# Antibody Fv variants against Arabidopsis SD3-1

The target, from the Arabidopsis thaliana G-type lectin S-receptor-like serine/threonine-protein kinase SD3-1: EIQLGSKLVVGENTLWVSNNGDFALGFFNPPGLLNRFSIGIWFNSNSIPYDQRKVVWVAGAGVVVSDNSSYFELTRNGELVLFDSLLGVPVWNSKTNRFSVSSALLRDDGNLVLLKDREEIVWQSFG

The starting Fv: VH: QVQLQESGPGLVKPSQTLSLTCSFSGFSFSTSGYWVGWIRQPSGKGLEWLAHIYQSGITGYNPSLKSRLTISKDTSKNQVSLKITSVTAADTAVYFCARIRVDWFRGYTAMDVWGQGTLVTVSS VL: DIQMTQSTSSLSASVGDRVTITCRASQSISNWLSWYQQKPGKAVKLLIYDASNLETGVPSRFSGSGSGTDYTLTISSLQQEDFATYFCQQYNNWPLTFGQGTKLEIK

Here is the predicted structure of the unmutated complex.
């Protein structure tokens, strides 16, 4: 379960992983783009070749950041925010600051959900 | 040991198609995070990136030359080929292939291993 | 297109000298820059990637620095085998572009 204030950074190469380990959420370099990075969810298997991995969801329909200090944060206000550190601005957010989000979960089916009271889904990645 | 070697015709007549092959060993598209690209250097001039091809078959081309370039791969032979149509004397150069290291998380880095180059002269 | 400029086309130095080669980008490239060494009749060799990271197997006398638009390659104590042409290359944006090169000649 992902707590408020949790953060992924392009240059730190860290992931949010589902409980069963089948899915990962993190920064990746979309094939064909030169040092641009998206947040996405993919099937977490070392047996899949790098450029054949299937991304099941991307934040903001594939919006990108271009700096290796850019980050993706579940803010203490309950928003998912993709921040471009080079530009100094957010480039996408979930718009959930009024939803009383308590945590997030990357489910074993690959769906990222934002939870109220640790049980009610108030936002989801494939909605 | 990683090696790349270019082969080409040496001499090509103007208006014809130049065909180049890069043969490589010590790594494979199917198991590695590498792309292969082509760079050229006319005599006494700087390096110019031409094209590259991804493990999946996705390609990138220098926009100034895109209409004349075709890059392709044969994964089973560990080969990458480049064709340049309608050549002129301006296409006379040493042609290099190079490996480009890429990573799912860190992206495109640099051309980390190069071939020795092959000279192609367009007779005019 | 991002233009890469190496303002010095050739440079003379002696074995043991500290040598600095500069490269300027026409816009910020966020440290997406590499340095290469080219000797006649030999394959081009990668020295530095991501502006400051030394490639495996490259002698520690080579170093890279810079940010934004201004980047440098430094050889702390020049050796006879360092006689070569040095190119910078940016990979911040397509198309990939190279500097014109700086030829390092030993006195």
């Amino acid at each position: 379960e992902i707590q408020l204030g949790s953060k992924l950074v392009v240059g730190e190469n860290t992931l949010w992983v589902s409980n069963n380990g089948d899915f990962a959420l993190g920064f990746f370099n979309p094939p064909g783009l030169l040092n641009r990075f998206s947040i996405g969810i993919w099937f977490n298997s070392n047996s899949i070749p790098y450029d054949q991995r299937k991304v099941v969801w991307v934040a903001g329909a594939g919006v990108v950041v271009s700096d290796n200090s850019s980050y993706f944060e579940l803010t203490r206000n309950g928003e998912l925010v993709l921040f471009d550190s080079l530009l100094g601005v957010p480039v996408w957010n979930s718009k959930t600051n009024r939803f009383s989000v308590s945590s997030a979960l990357l489910r074993d089916d690959g769906n990222l959900v934002l939870l109220k009271d640790r049980e009610e889904i108030v936002w989801q990645s494939f909605g | 040991q990683v090696q790349l070697q270019e082969s080409g015709p040496g001499l090509v007549k103007p208006s014809q198609t130049l065909s180049l092959t890069c043969s490589f060993s010590g790594f494979s598209f199917s198991t590695s995070g590498y792309w292969v690209g082509w760079i050229r250097q006319p005599s006494g001039k700087g390096l110019e990136w031409l094209a590259h091809i991804y493990q999946s078959g996705i390609t990138g081309y220098n926009p100034s030359l895109k209409s004349r370039l075709t890059i392709s791969k044969d994964t089973s032979k560990n080969q990458v080929s480049l064709k340049i149509t309608s050549v002129t004397a301006a296409d006379t150069a040493v042609y290099f292939c190079a490996r480009i290291r890429v990573d799912w998380f860190r992206g495109y880095t640099a051309m980390d291993v190069w071939g020795q180059g092959t000279l192609v002269t367009v007779s005019s | 297109d991002i233009q890469m400029t190496q303002s010095t086309s050739s440079l003379s130095a002696s074995v043991g000298d500290r040598v600095t080669i500069t490269c300027r980008a026409s816009q910020s490239i966020s440290n997406w820059l590499s340095w290469y060494q080219q000797k006649p009749g030999k394959a081009v060799k990668l020295l530095i990637y991501d502006a400051s990271n030394l490639e495996t197997g490259v002698p520690s006398r080579f170093s890279g620095s810079g940010s934004g638009t201004d980047y440098t390659l430094t050889i702390s104590s020049l050796q006879q085998e360092d006689f070569a042409t040095y190119f910078c290359q940016q990979y911040n944006n397509w198309p990939l572009t190279f500097g014109q090169g700086t030829k390092l000649e030993i006195k």

The site spans the target's Asn29–Asn35 loop, strand residues including Phe28 and Trp42, and a helix carrying Tyr50, Asp51 and Gln52. Heavy-chain Trp104 and Phe105, in CDR-H3, lie against target Trp42, while the light chain gathers around target Leu34 and Asn35. Numbering is sequential along each chain.

All structures and outcomes here come from computational prediction, not measurement. Each step mutates the reference, the best design so far, and is compared with it.

## Heavy-chain Q55H/S56H

In CDR-H2, Gln55 grazes target Pro49 and Asp51, and the Ser56 backbone hydrogen-bonds to that aspartate. The double mutation comes out behind in the prediction. With no reliable pose, neither histidine can be singled out.

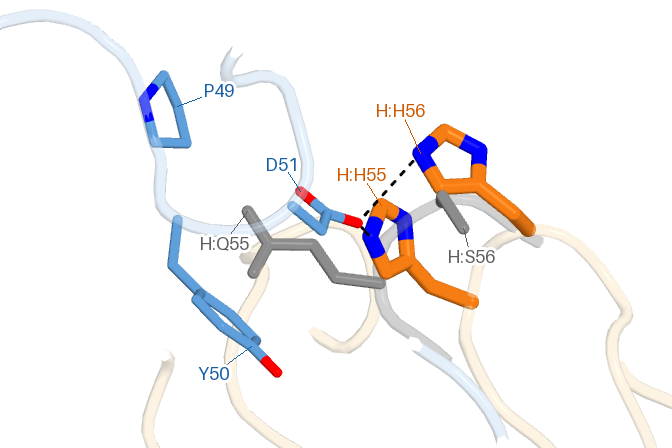
Heavy-chain Q55H/S56H near target Pro49, Tyr50 and Asp51, with old side chains gray, new ones orange and target residues blue. Only one of the repeated predictions is pictured each time, with dashes for its possible hydrogen bonds; the text counts only contacts that most of the models share.

## Heavy-chain S30L / light-chain W32S

Ser30 in CDR-H1 brushes target Pro49. Trp32 in CDR-L1 rests against target Asn35, Phe37 and Asn68 and hydrogen-bonds to the Ser66 backbone. The predicted effect is strongly negative, and the binder's placement becomes uncertain. Losing the broad indole ring is the likelier cause, though the mutations are not separated.

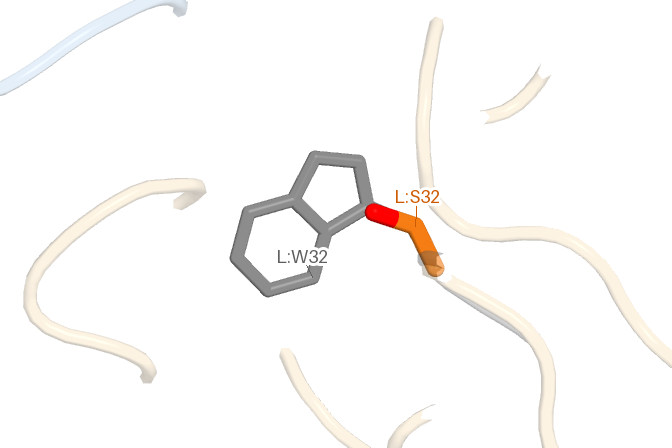
Light-chain W32S, with the previous binder superimposed on the new pose.

## Heavy-chain Q55H / light-chain W94I

Heavy-chain Gln55 skirts target Pro49 and Asp51, while Trp94 in CDR-L3 covers target Leu34. This pair falls far behind in the prediction and yields no dependable pose. A branched isoleucine may be a poor substitute for a flat ring against the leucine.

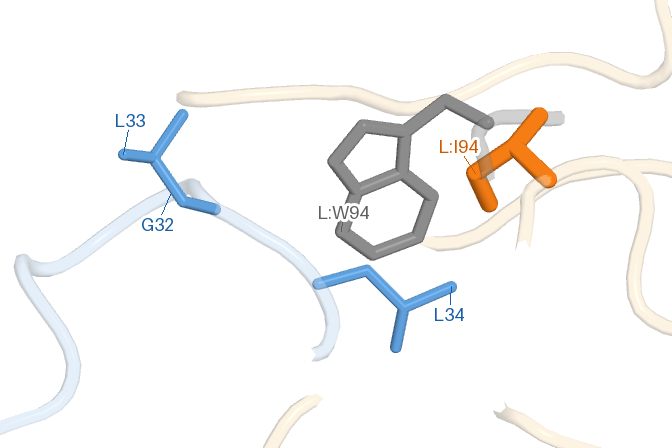
Light-chain W94I beside target Gly32, Leu33 and Leu34.

## Heavy-chain Q55H / light-chain W94Y

The same histidine now accompanies tyrosine in place of the tryptophan on target Leu34. The variant comes out ahead in the prediction and becomes the reference.

Light-chain Tyr94 keeps the Leu34 contact, while heavy-chain His55 finds no stable partner. Heavy-chain Ile58 gains target Pro31, and Phe105 takes over target Tyr50 from heavy-chain Trp35 and Val102. Only position 94 differs from the preceding variant, so tyrosine is favored over isoleucine, probably for its ring. The gain over the start could involve either mutation.

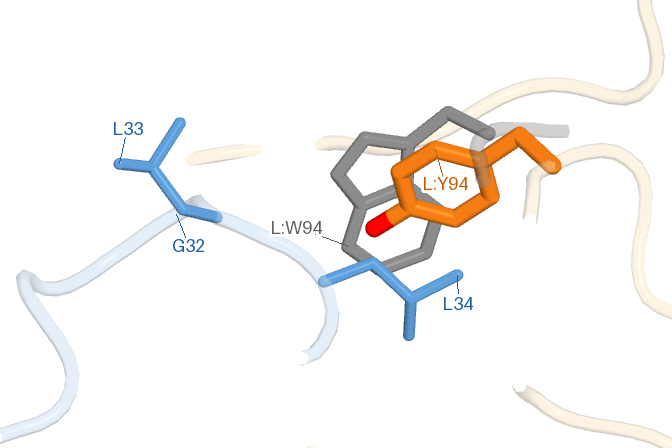
Light-chain W94Y beside target Gly32, Leu33 and Leu34.

## Light-chain Y91W

Tyr91 in CDR-L3 hydrogen-bonds through its backbone to target Asn35. Tryptophan here is expected to hurt badly. No trustworthy pose emerges, but the larger ring may crowd the neighboring loops.

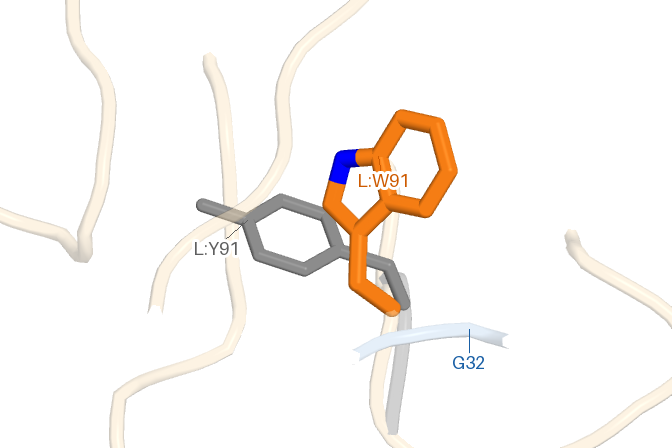
Light-chain W91 replacing Y91 near target Gly32, with the previous binder overlaid on the new pose.

## Heavy-chain T31R

Thr31 in CDR-H1 lightly touches target Asp51 and Gln52. Arginine has a large negative predicted effect, despite the nearby acidic group. The pose is unresolved; perhaps the long side chain cannot fit beside the helix.

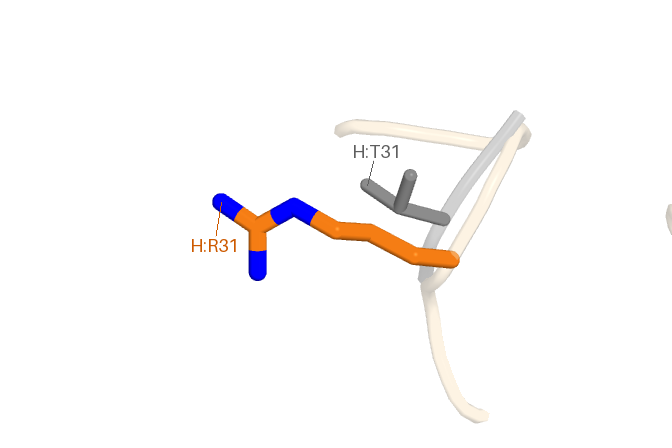
Heavy-chain T31R, with the previous binder superimposed on the new pose.

## Heavy-chain H55Y

His55 in CDR-H2 has no consistent target contact in this reference. Tyrosine puts the design far behind in the prediction, without a settled pose. The contacts do not explain this result.

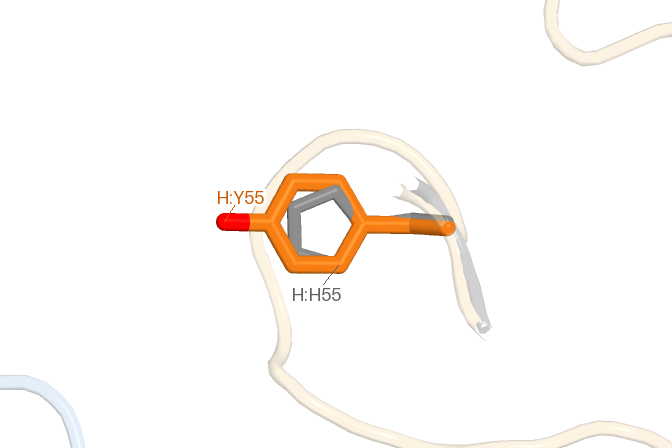
Heavy-chain H55Y, with the previous binder overlaid on the new pose.

## Heavy-chain G33S / light-chain Y94W

Gly33 in CDR-H1 just reaches target Asp51, and light-chain Tyr94 lies on target Leu34. Together the mutations are expected to hurt greatly, and no reliable pose results. Tryptophan at 94 is compatible with the starting interface, so suspicion falls partly on serine, which may restrict a loop that needs glycine's flexibility. Neither mutation is isolated.

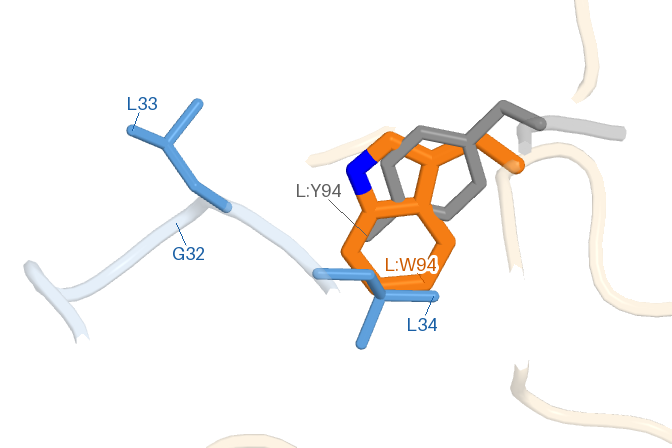
Light-chain Y94W beside target Gly32, Leu33 and Leu34.

## Heavy-chain F105L

Phe105 in CDR-H3 nestles against target Asn13, Trp42 and Tyr50. With leucine, the predicted effect is sharply negative and the pose uncertain. Leucine remains hydrophobic but probably cannot match a phenyl ring against these aromatic neighbors.

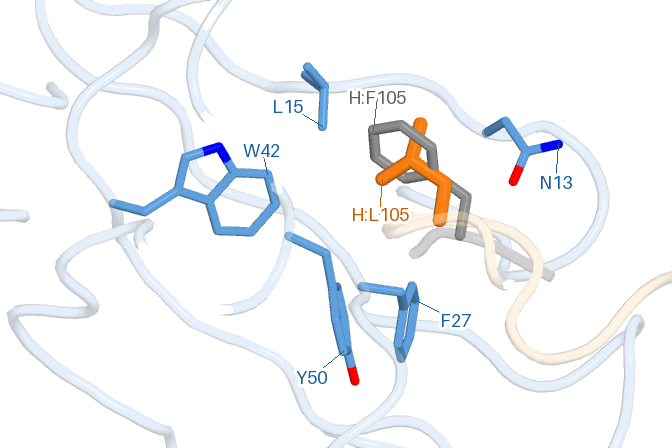
Heavy-chain F105L among target Asn13, Leu15, Phe27, Trp42 and Tyr50.

## Heavy-chain V102W

Val102 in CDR-H3 makes only glancing contact with target Asn29. Tryptophan comes out far ahead in the prediction and is carried forward. It hydrogen-bonds to Asn29 and presses against target Asn29, Pro31 and Asp51. The indole apparently fills space between loop and helix that valine leaves open, while offering a polar NH.

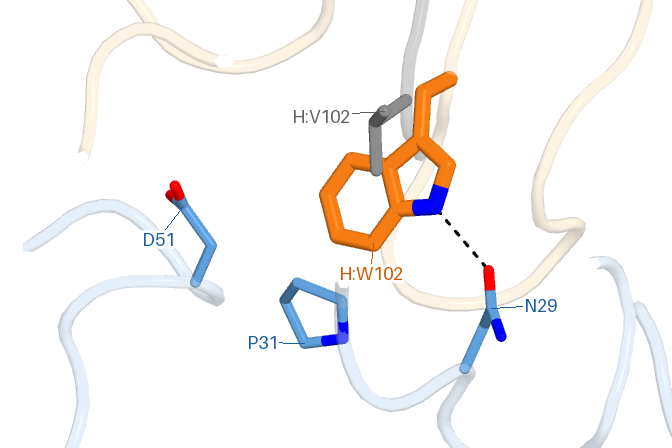
Heavy-chain V102W with target Asn29, Pro31 and Asp51.

## Heavy-chain W35Y/G60N / light-chain W32Y

Trp35 in CDR-H1 skims target Gly32, and Gly60 in CDR-H2 has no lasting contact. Light-chain Trp32 still meets target Asn35, Phe37, Asn68 and the Ser66 backbone. The predicted effect is positive, and all three mutations enter the reference.

Heavy-chain Tyr35 and Asn60 both hydrogen-bond to the target's Gly32 backbone. Light-chain Tyr32 lies against target Asn35 and Asp67 and hydrogen-bonds to each. Better pairing of polar groups plausibly explains the gain, though no single mutation can take the credit.

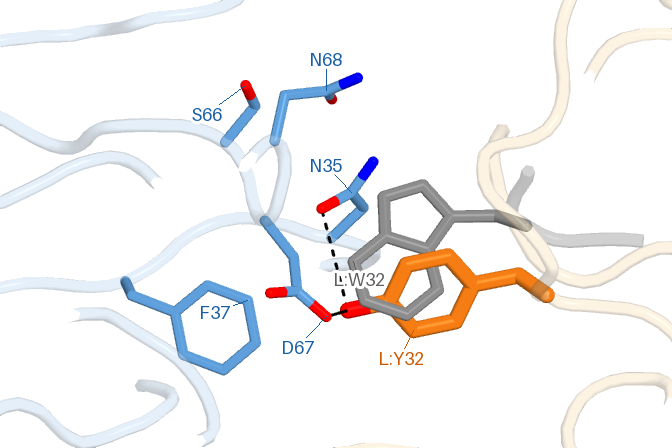
Light-chain W32Y with target Asn35, Phe37, Ser66, Asp67 and Asn68.

## Heavy-chain Y54I

Tyr54 in CDR-H2 leans on target Pro31 and hydrogen-bonds to Asp51. Isoleucine comes out about level in the prediction, so the reference keeps tyrosine. Ile54 retains the Pro31 contact without the hydrogen bond. New contacts from heavy-chain His55 to target Asp51 and Gln52 may compensate.

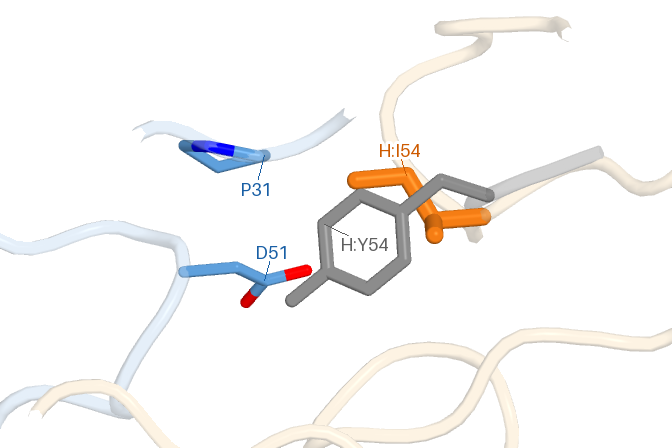
Heavy-chain Y54I beside target Pro31 and Asp51.

## Heavy-chain N60H / light-chain N93L

Heavy-chain Asn60 sits against target Gly32 and bonds to its backbone, while Asn93 in CDR-L3 grazes target Leu34. The pair is expected to hurt. His60 preserves the Gly32 interactions and Leu93 stays peripheral, but light-chain Tyr32 loses its bond to target Asp67, and heavy-chain Thr31 its bond to target Gln52. These indirect losses may matter, and either mutation could cause them.

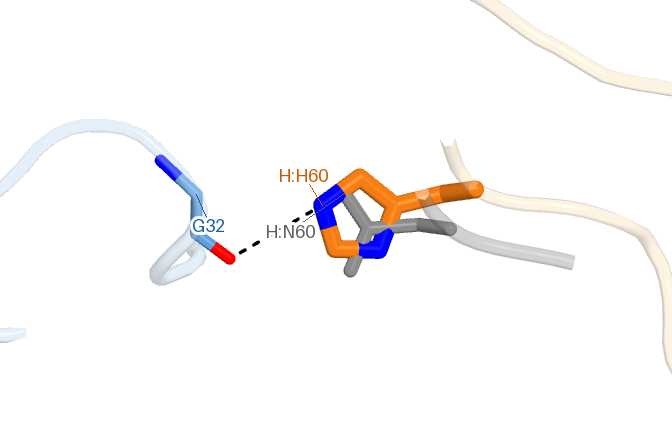
Heavy-chain N60H beside target Gly32.

## Light-chain Y91E

In this reference, Tyr91 only brushes target Leu34. Glutamate comes out behind in the prediction. Its own contact is equally faint, but hydrogen bonds to target Asp51 shift from heavy-chain Tyr54 and His55 to the CDR-H1 backbone. Since tryptophan also fares poorly, tyrosine may have the size and neutrality needed to support the binder's loops.

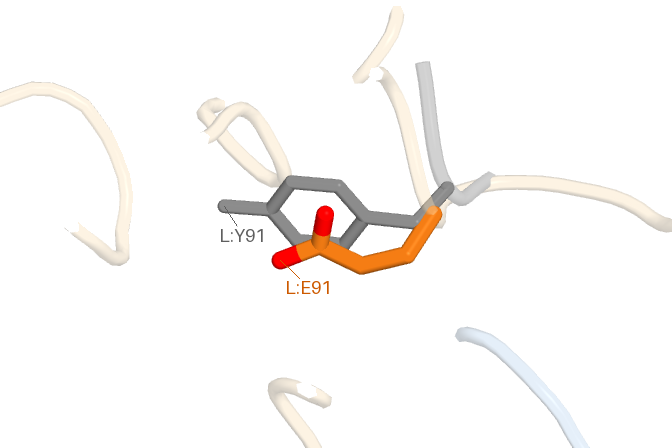
Light-chain Y91E, with no target residue near enough to show.

## The resulting design and what the predictions favor

The best design carries heavy-chain W35Y/Q55H/G60N/V102W and light-chain W32Y/W94Y. It comes out far ahead of the start in the prediction, with a confidently modelled interface.

Its sequence: VH: QVQLQESGPGLVKPSQTLSLTCSFSGFSFSTSGYYVGWIRQPSGKGLEWLAHIYHSGITNYNPSLKSRLTISKDTSKNQVSLKITSVTAADTAVYFCARIRWDWFRGYTAMDVWGQGTLVTVSS VL: DIQMTQSTSSLSASVGDRVTITCRASQSISNYLSWYQQKPGKAVKLLIYDASNLETGVPSRFSGSGSGTDYTLTISSLQQEDFATYFCQQYNNYPLTFGQGTKLEIK

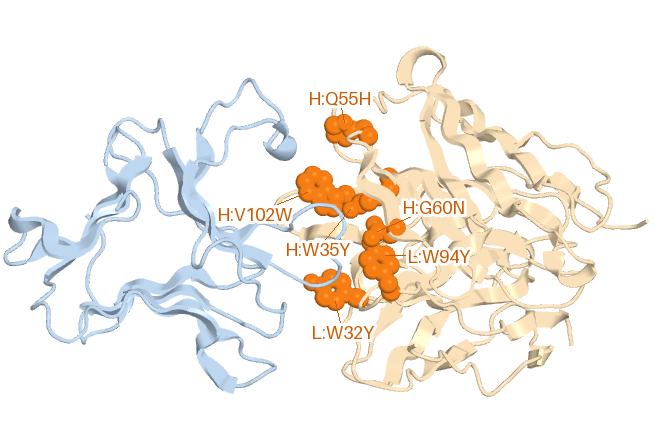
The final complex, with the target pale blue, the binder pale orange and side chains that differ from the start as orange spheres.

The predictions favor an aromatic CDR-H3. Heavy-chain Trp102 bridges the target's loop and helix, and Phe105 meets target Trp42 and Tyr50. Heavy-chain Trp104, never varied, lies across target Phe28, Trp42 and the helix.

Around this core, they favor side chains that combine packing with hydrogen bonding. Heavy-chain Tyr35 and Asn60 and light-chain Tyr94 address the target's Gly32 backbone, with Tyr94 also covering Leu34. Light-chain Tyr32 pairs with target Asn35 and Asp67, and heavy-chain His55 with target Asp51. Heavy-chain position 54 accepts tyrosine or isoleucine against target Pro31.

The predictions argue against removing the rings at heavy-chain 105 or light-chain 94, and probably light-chain 32. They also disfavor arginine at heavy-chain 31, tyrosine at heavy-chain 55, and tryptophan or glutamate at light-chain 91: a side chain with little target contact is not necessarily free to change.